Mutating a minibinder against a Phytophthora RXLR effector

The surface this binder covered was a mostly helical face of an RXLR effector family protein from Phytophthora, with exposed hydrophobic side chains set among lysines and arginines. The binder was a 69-residue miniprotein. Every structure and binding effect here was computed, and none was measured.

Target sequence: MQILHFGENARSLFMLDKPSEKRLRLVIALKKAPLSVDAWLELMRYPLTGNSAKYNKIRLLKRALTCVDSLEARQTAGYTEMCIMLAKLSDTEAGVRQHFHEMKKRRVGEKQPLLYEEEAAFDSC

Starting binder: MISVKELKKLIDEMFKELDLSEEKKKIIRSFYKQYVKAKKKSKKKNDKDSDDDLDDIIEGMALFLLMDL

A model of the two together, with the target as the first chain:
């Protein structure tokens, strides 16, 4: 068995496991070492289904952000993206604005254009 | 889909490397038993809905582990 890198031998990576199996393997890896922003973000790429999908995604995002939280992680695009995902899952406009306010207060992604672009897009609605 | 043998190996590794309570291990074993049963049904039925059932069991196990983090 060869160790494969995504992007360099994508054929082999995509042919190994179905999405559900990849999710389980990622979950087991994350329980052993839950500090990787990239691993959590990869996990978020697999859509949840079912009647509780929204609540489960909110809980998952909150857990991920808690597990990876550090001053360094907050400056990554991945952490910023997960914070924005969580903000957009709010039921109310006030909830979304509160999430953006808290991100600024915690200095999340202060060098990431994504944060300012998404906040501006929300304000234009 | 992951074979029954490979899933057993993965669960055995999980139990050795993760600090799971006995109650949580029982729940994971229940998912495994469901998978074995569903895998046998999939083989006999030769039905694409059976693949969805297998997927649902794996997703349930994954979500259980995630919500326990």
């Amino acid at each position: 068995m060869q160790i494969l890198h995504f992007g360099e031998n994508a054929r082999s990576l995509f042919m190994l496991d179905k999405p559900s199996e990849k999710r389980l393997r990622l979950v087991i890896a994350l329980k052993k070492a839950p500090l990787s922003v990239d691993a959590w973000l990869e996990l978020m790429r697999y859509p949840l289904t079912g009647n509780s999908a929204k609540y489960n995604k909110i809980r998952l995002l909150k857990r991920a952000l808690t597990c990876v939280d550090s001053l360094e992680a907050r400056q990554t695009a991945g952490y910023t993206e997960m914070c924005i995902m969580l903000a957009k899952l709010s039921d109310t406009e006030a909830g979304v604005r509160q999430h953006f306010h808290e991100m600024k207060k915690r200095r999340v992604g202060e060098k990431q254009p994504l944060l300012y672009e998404e906040e501006a897009a929300f304000d234009s609605c | 889909m992951i074979s029954v043998k490979e899933l057993k190996k993965l669960i055995d590794e999980m139990f050795k490397e993760l600090d799971l309570s006995e109650e949580k291990k029982k729940i994971i074993r229940s998912f495994y038993k469901q998978y074995v049963k569903a895998k046998k049904k999939s083989k006999k039925k030769n039905d694409k809905d059976s693949d969805d059932d297998l997927d649902d069991i794996i997703e349930g196990m994954a979500l259980f582990l995630l919500m326990d983090l």

In the starting model, binder helices 1 and 3 lay across target L24, V27 and I28, and the end of helix 3 reached target W40, L43 and L60. Acidic binder residues paired with target R23, K31 and K32. Each mutant was made from the current lead, meaning the best design up to that point, and compared with it. Mutated positions always belong to the binder.

1. E59->D was neither favored nor disfavored by the calculation, so the starting design stayed. In helix 3, the glutamate had rested against target S20 and R23 and formed a salt bridge with R23. The shorter aspartate gave up the packing but kept the bridge, which suggests that charge mattered more than reach in this design.

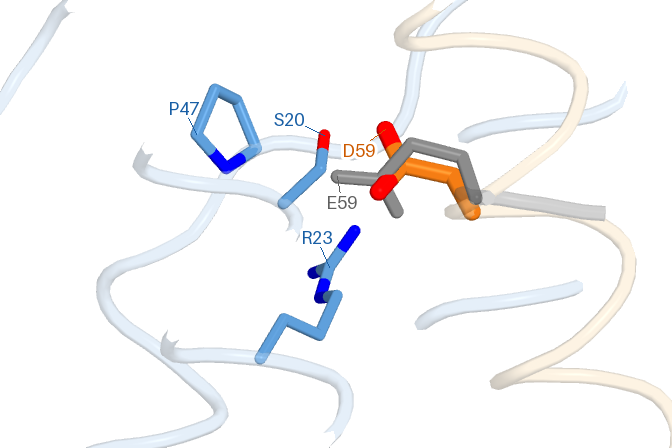
E59->D beside target S20, R23 and P47, with the old side chain gray, the new one orange and target residues blue. Each close-up shows one of several predicted models, with close polar atoms joined by dashes; only those that persist from model to model count as bonds in the text.

2. L65->Y was strongly disfavored by the calculation. This helix 3 leucine had nestled against target V27 and K31, with a backbone hydrogen bond to K31. With tyrosine, the binder could not be placed reliably, so there were no new contacts to read. A broad, rigid ring may not have fitted the space.

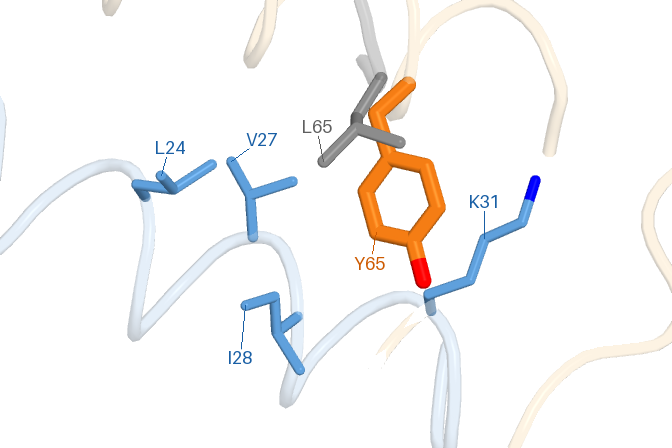
L65->Y with target L24, V27, I28 and K31.

3. D56->M was favored by the calculation and became the current lead. The aspartate, in helix 3, had made no lasting target contact, and the methionine only grazed target T49. Elsewhere, binder E59 gained contact with target L48, E13 formed a salt bridge with target R25, and the I2 backbone hydrogen-bonded to target S20, while a few packing contacts disappeared. The benefit may have come from a slight resettling of the binder, since methionine's own contact explained little.

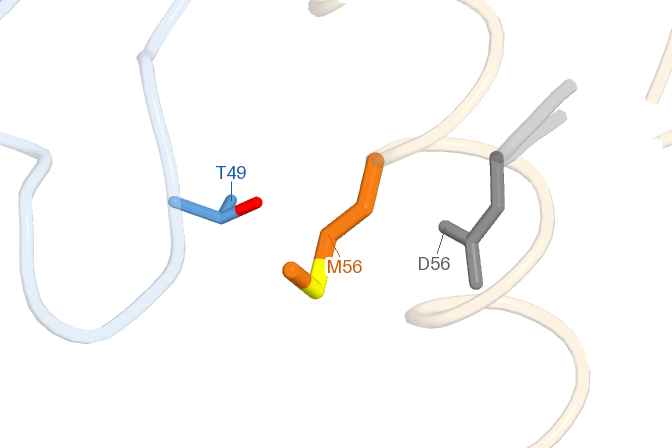
D56->M near target T49.

4. L65->M came out level with the current lead and was not kept. Like leucine, methionine touched target V27 and retained the backbone hydrogen bond to target K31. A flexible, nonpolar side chain of similar size apparently did the same job.

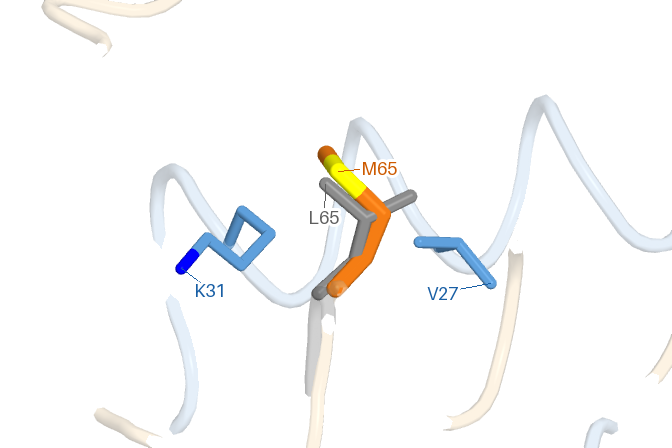
L65->M with target V27 and K31.

5. L65->R was heavily disfavored. Leucine's contacts with target V27 and K31 gave way to a model with no dependable binding arrangement. Arginine would have put a positive charge next to a valine and a lysine, a poor match for both. Together, these substitutions suggested that position 65 needed a nonpolar side chain of roughly leucine's size.

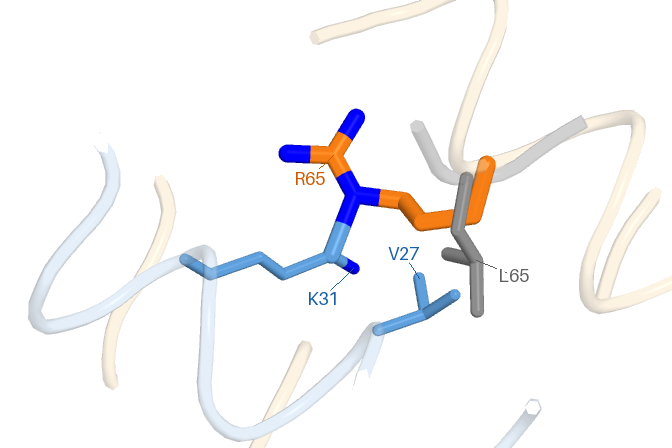
L65->R with target V27 and K31.

6. The calculation strongly disfavored L10->N. From helix 1, leucine had lain against target E21, L24 and R25, whereas asparagine offered only a hydrogen bond to E21. Charged residues such as glutamate and arginine have hydrocarbon stems that a leucine can cover, and an exposed hydrogen bond was probably poor compensation for that burial.

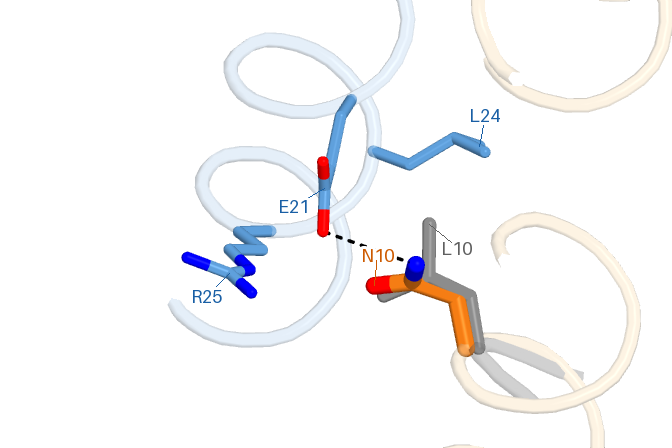
L10->N with target E21, L24 and R25.

7. M67->F was disfavored by the calculation. Near the end of helix 3, methionine had contacted target R59, L60 and R63. Phenylalanine kept R59 and L60 but traded R63 for target N56. Both side chains are hydrophobic, so shape was the likelier problem, with the flexible chain following this surface better than a flat ring.

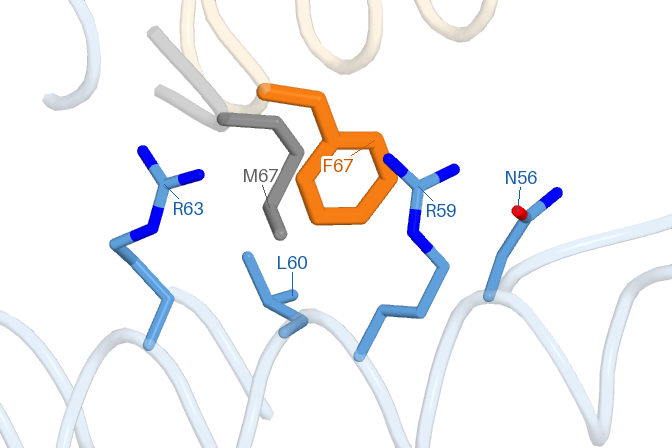
M67->F among target N56, R59, L60 and R63.

8. The calculation favored I2->M, which was carried forward alongside D56->M. In the binder's N-terminal loop, isoleucine had touched target S20 and E21 and made a backbone hydrogen bond to S20. Methionine touched the same residues without that bond. An unbranched chain may have settled more easily here, but the contacts did not account for the gain.

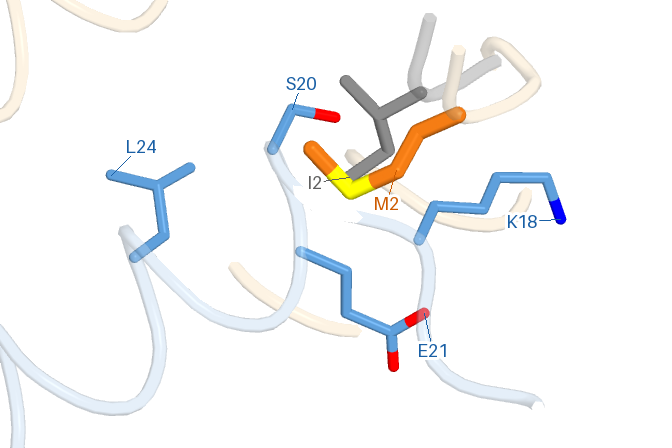
I2->M with target K18, S20, E21 and L24.

9. L7->M was disfavored by a wide margin. Both side chains, in helix 1, only brushed target L24. Nearby contacts rearranged, however: binder M2 came away from target S20, L10 came away from target E21, and E6 lost its salt bridge with target K18. A few new contacts formed, including a hydrogen bond from binder D55 to target S20. Leucine may have helped position helix 1 from inside the binder.

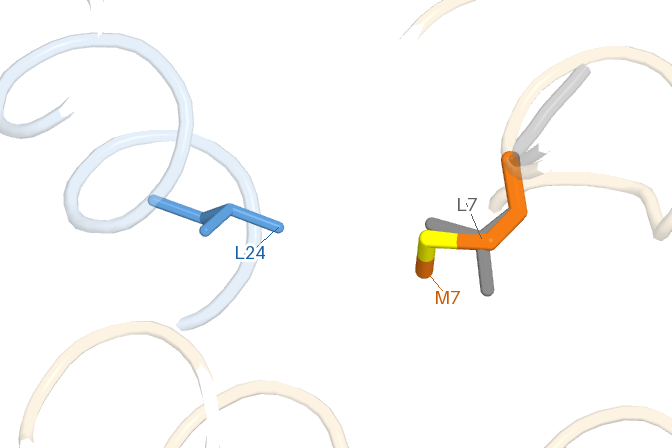
L7->M near target L24, with the old binder laid onto the new pose.

10. E6->Y, too, was strongly disfavored by the calculation. The helix 1 glutamate had formed a salt bridge with target K18, while tyrosine leaned on target E21 instead. Binder L10 lost its own contact with E21, and L63 lost target L48. The ring seems to have cost a charge pair while taking over surface that a neighbor already covered.

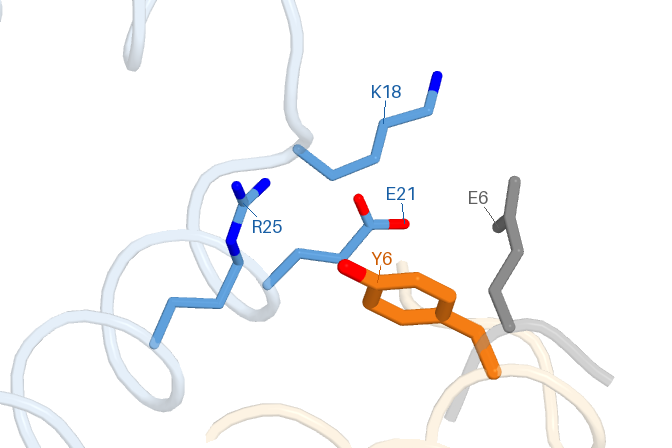
E6->Y with target K18, E21 and R25.

11. D55->E made no real difference to the calculation and was not adopted. In the current lead, this helix 3 aspartate had no consistent partner on the target. The longer glutamate reached target R23 and formed a salt bridge. Exposed ion pairs compete with water, which may be why the extra one brought no predicted benefit.

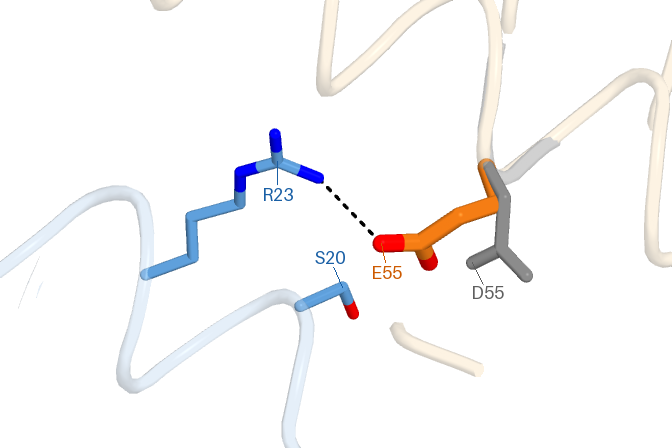
D55->E with target S20 and R23.

12. A62->Y was heavily disfavored. The alanine, in helix 3, had sat just within reach of target R23, L24 and V27. Tyrosine pressed against R23, V27 and L60, but binder L66 lost target L60 and L63 lost target L48. Binder E59 exchanged its packing against R23 for a salt bridge. The ring probably acted as a wedge where a small side chain had let the helix lie close.

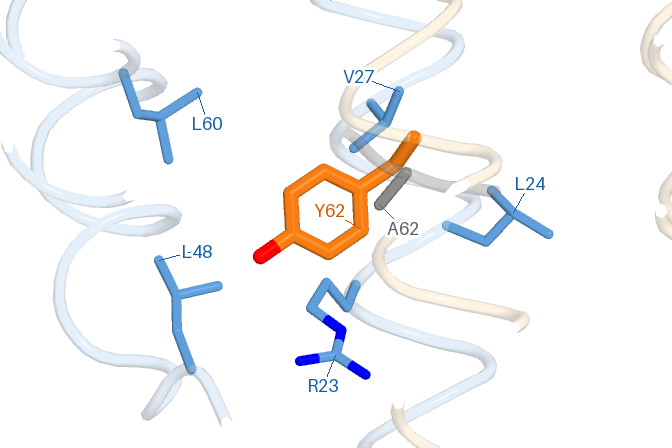
A62->Y among target R23, L24, V27, L48 and L60.

13. With M1->N, the calculation showed no preference, and the current lead stayed. The terminal methionine had skimmed target K18 and S20, and asparagine skimmed only K18. Such a loosely engaged position apparently had little need for a hydrophobic side chain.

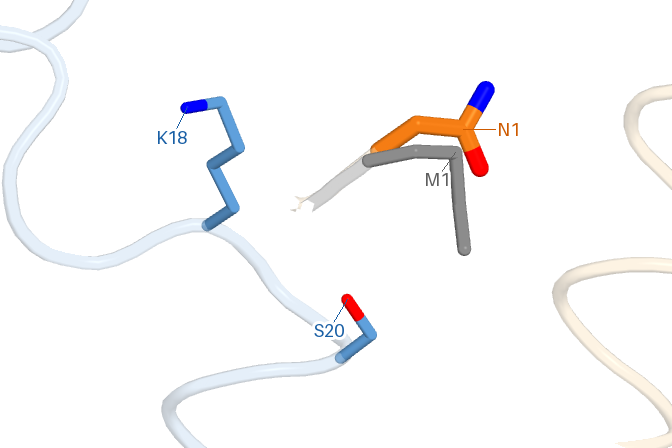
M1->N near target K18 and S20.

14. L10->I was about even with the current lead and was not retained. Isoleucine covered target E21, L24 and R25 just as leucine had. Moving the branch point seemed harmless as long as size and nonpolar character were preserved.

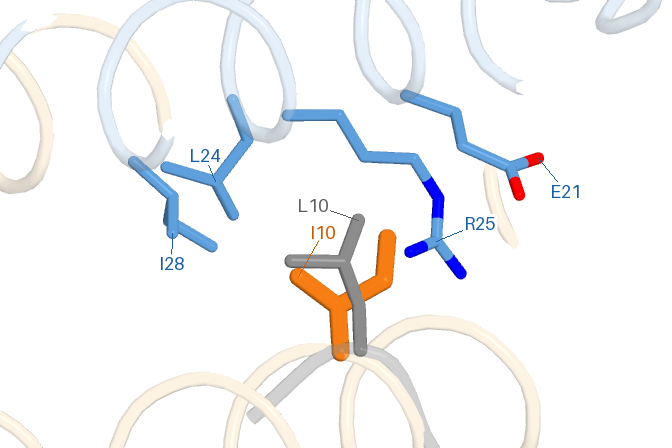
L10->I with target E21, L24, R25 and I28.

15. The calculation sharply disfavored L10->Y. Tyrosine kept leucine's contacts with target E21 and R25 and added a hydrogen bond to E21, but it no longer reached target L24. Binder M61 also lost L24, although M2 picked it up, and E13 lost its salt bridge to target R25. Asparagine and tyrosine had both gained a bond to E21 while giving up L24, which points to aliphatic contact with L24 as this position's main job.

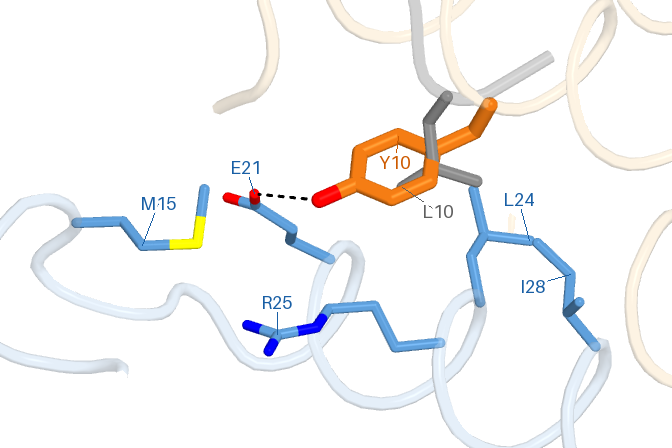
L10->Y with target M15, E21, L24, R25 and I28.

16. E59->H was strongly disfavored. In the current lead, glutamate lay against target R23, L48 and T49 and hydrogen-bonded to both the side chain and backbone of T49. Histidine retained only L48, and binder L63 lost its contact with that residue. A mostly neutral ring likely could not replace a carboxylate here. That fits the earlier tolerance of aspartate, although aspartate was tried only in the starting design.

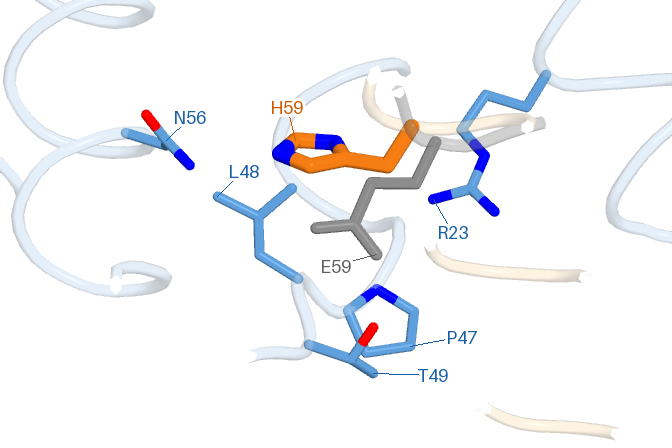
E59->H with target R23, P47, L48, T49 and N56.

17. D68->Y was disfavored by the calculation, and by a large amount. In the C-terminal loop, aspartate had been in marginal contact with target K31, and the tyrosine mutant made a backbone hydrogen bond to it. At the far end of the interface, binder M2, E6 and L10 lost contacts with target S20, K18 and E21, respectively, while helix 3 gained some with target S20 and R23. Removing an acid beside a lysine may have shifted the pose, but the local contacts did not explain so large an effect.

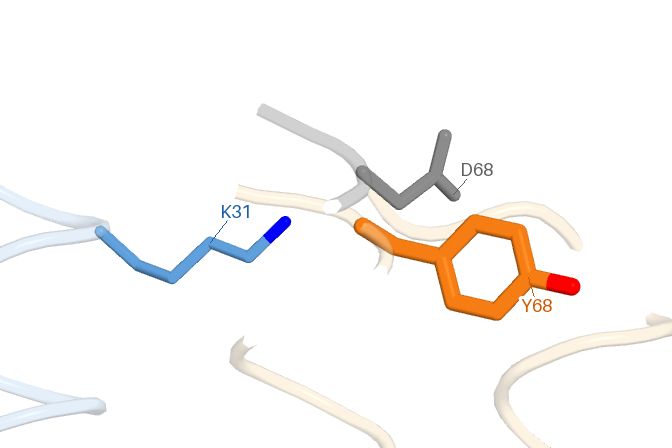
D68->Y near target K31.

18. E17->Q was neither favored nor disfavored, leaving the current lead in place. The helix 1 glutamate had rested on target K32 and formed a salt bridge with it, while glutamine only grazed target I28 and K32. Binder A62 and L66 gained contacts with target V27 and L30, respectively, and I58 lost target L24. The bridge was either dispensable or offset by the new packing.

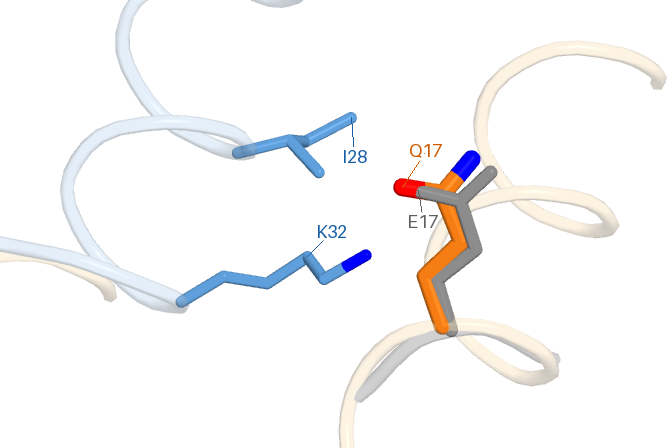
E17->Q with target I28 and K32, the old binder laid onto the new pose.

The best design overall was I2->M + D56->M. The calculation strongly favored it over the starting binder, and its interface was predicted with confidence.

Final binder: MMSVKELKKLIDEMFKELDLSEEKKKIIRSFYKQYVKAKKKSKKKNDKDSDDDLDMIIEGMALFLLMDL

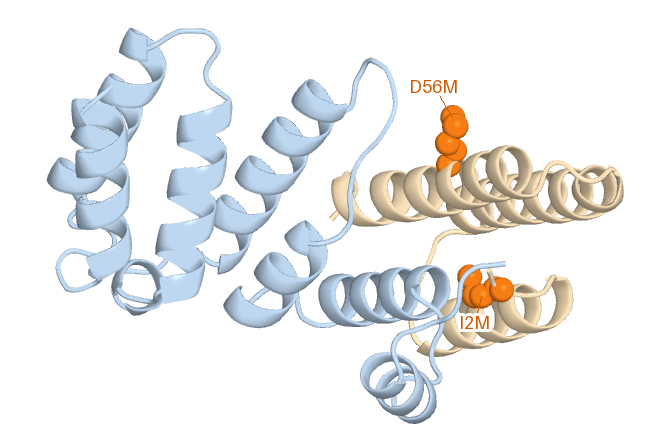
The final complex, with the target pale blue, the binder pale orange and the side chains that differ from the start as orange spheres.

Against this target, the predictions favored a close-fitting aliphatic center. Binder position 10 needed leucine or isoleucine over target L24, position 65 leucine or methionine beside target V27, and position 62 did best left small. Methionine was preferred at 2, 56 and 67, and leucine at 7. Binder M14, L18, I58, M61, L63 and L66 filled out the modelled hydrophobic contact but were never varied.

Around that center, the predictions favored acids at binder 6 near target K18, at 59 near target R23 and T49, and at 68 near target K31, while 1, 17 and 55 tolerated the changes tried. The things to avoid were a polar residue at 10, a positive charge at 65, and aromatic rings, which were disfavored at every position where one was introduced.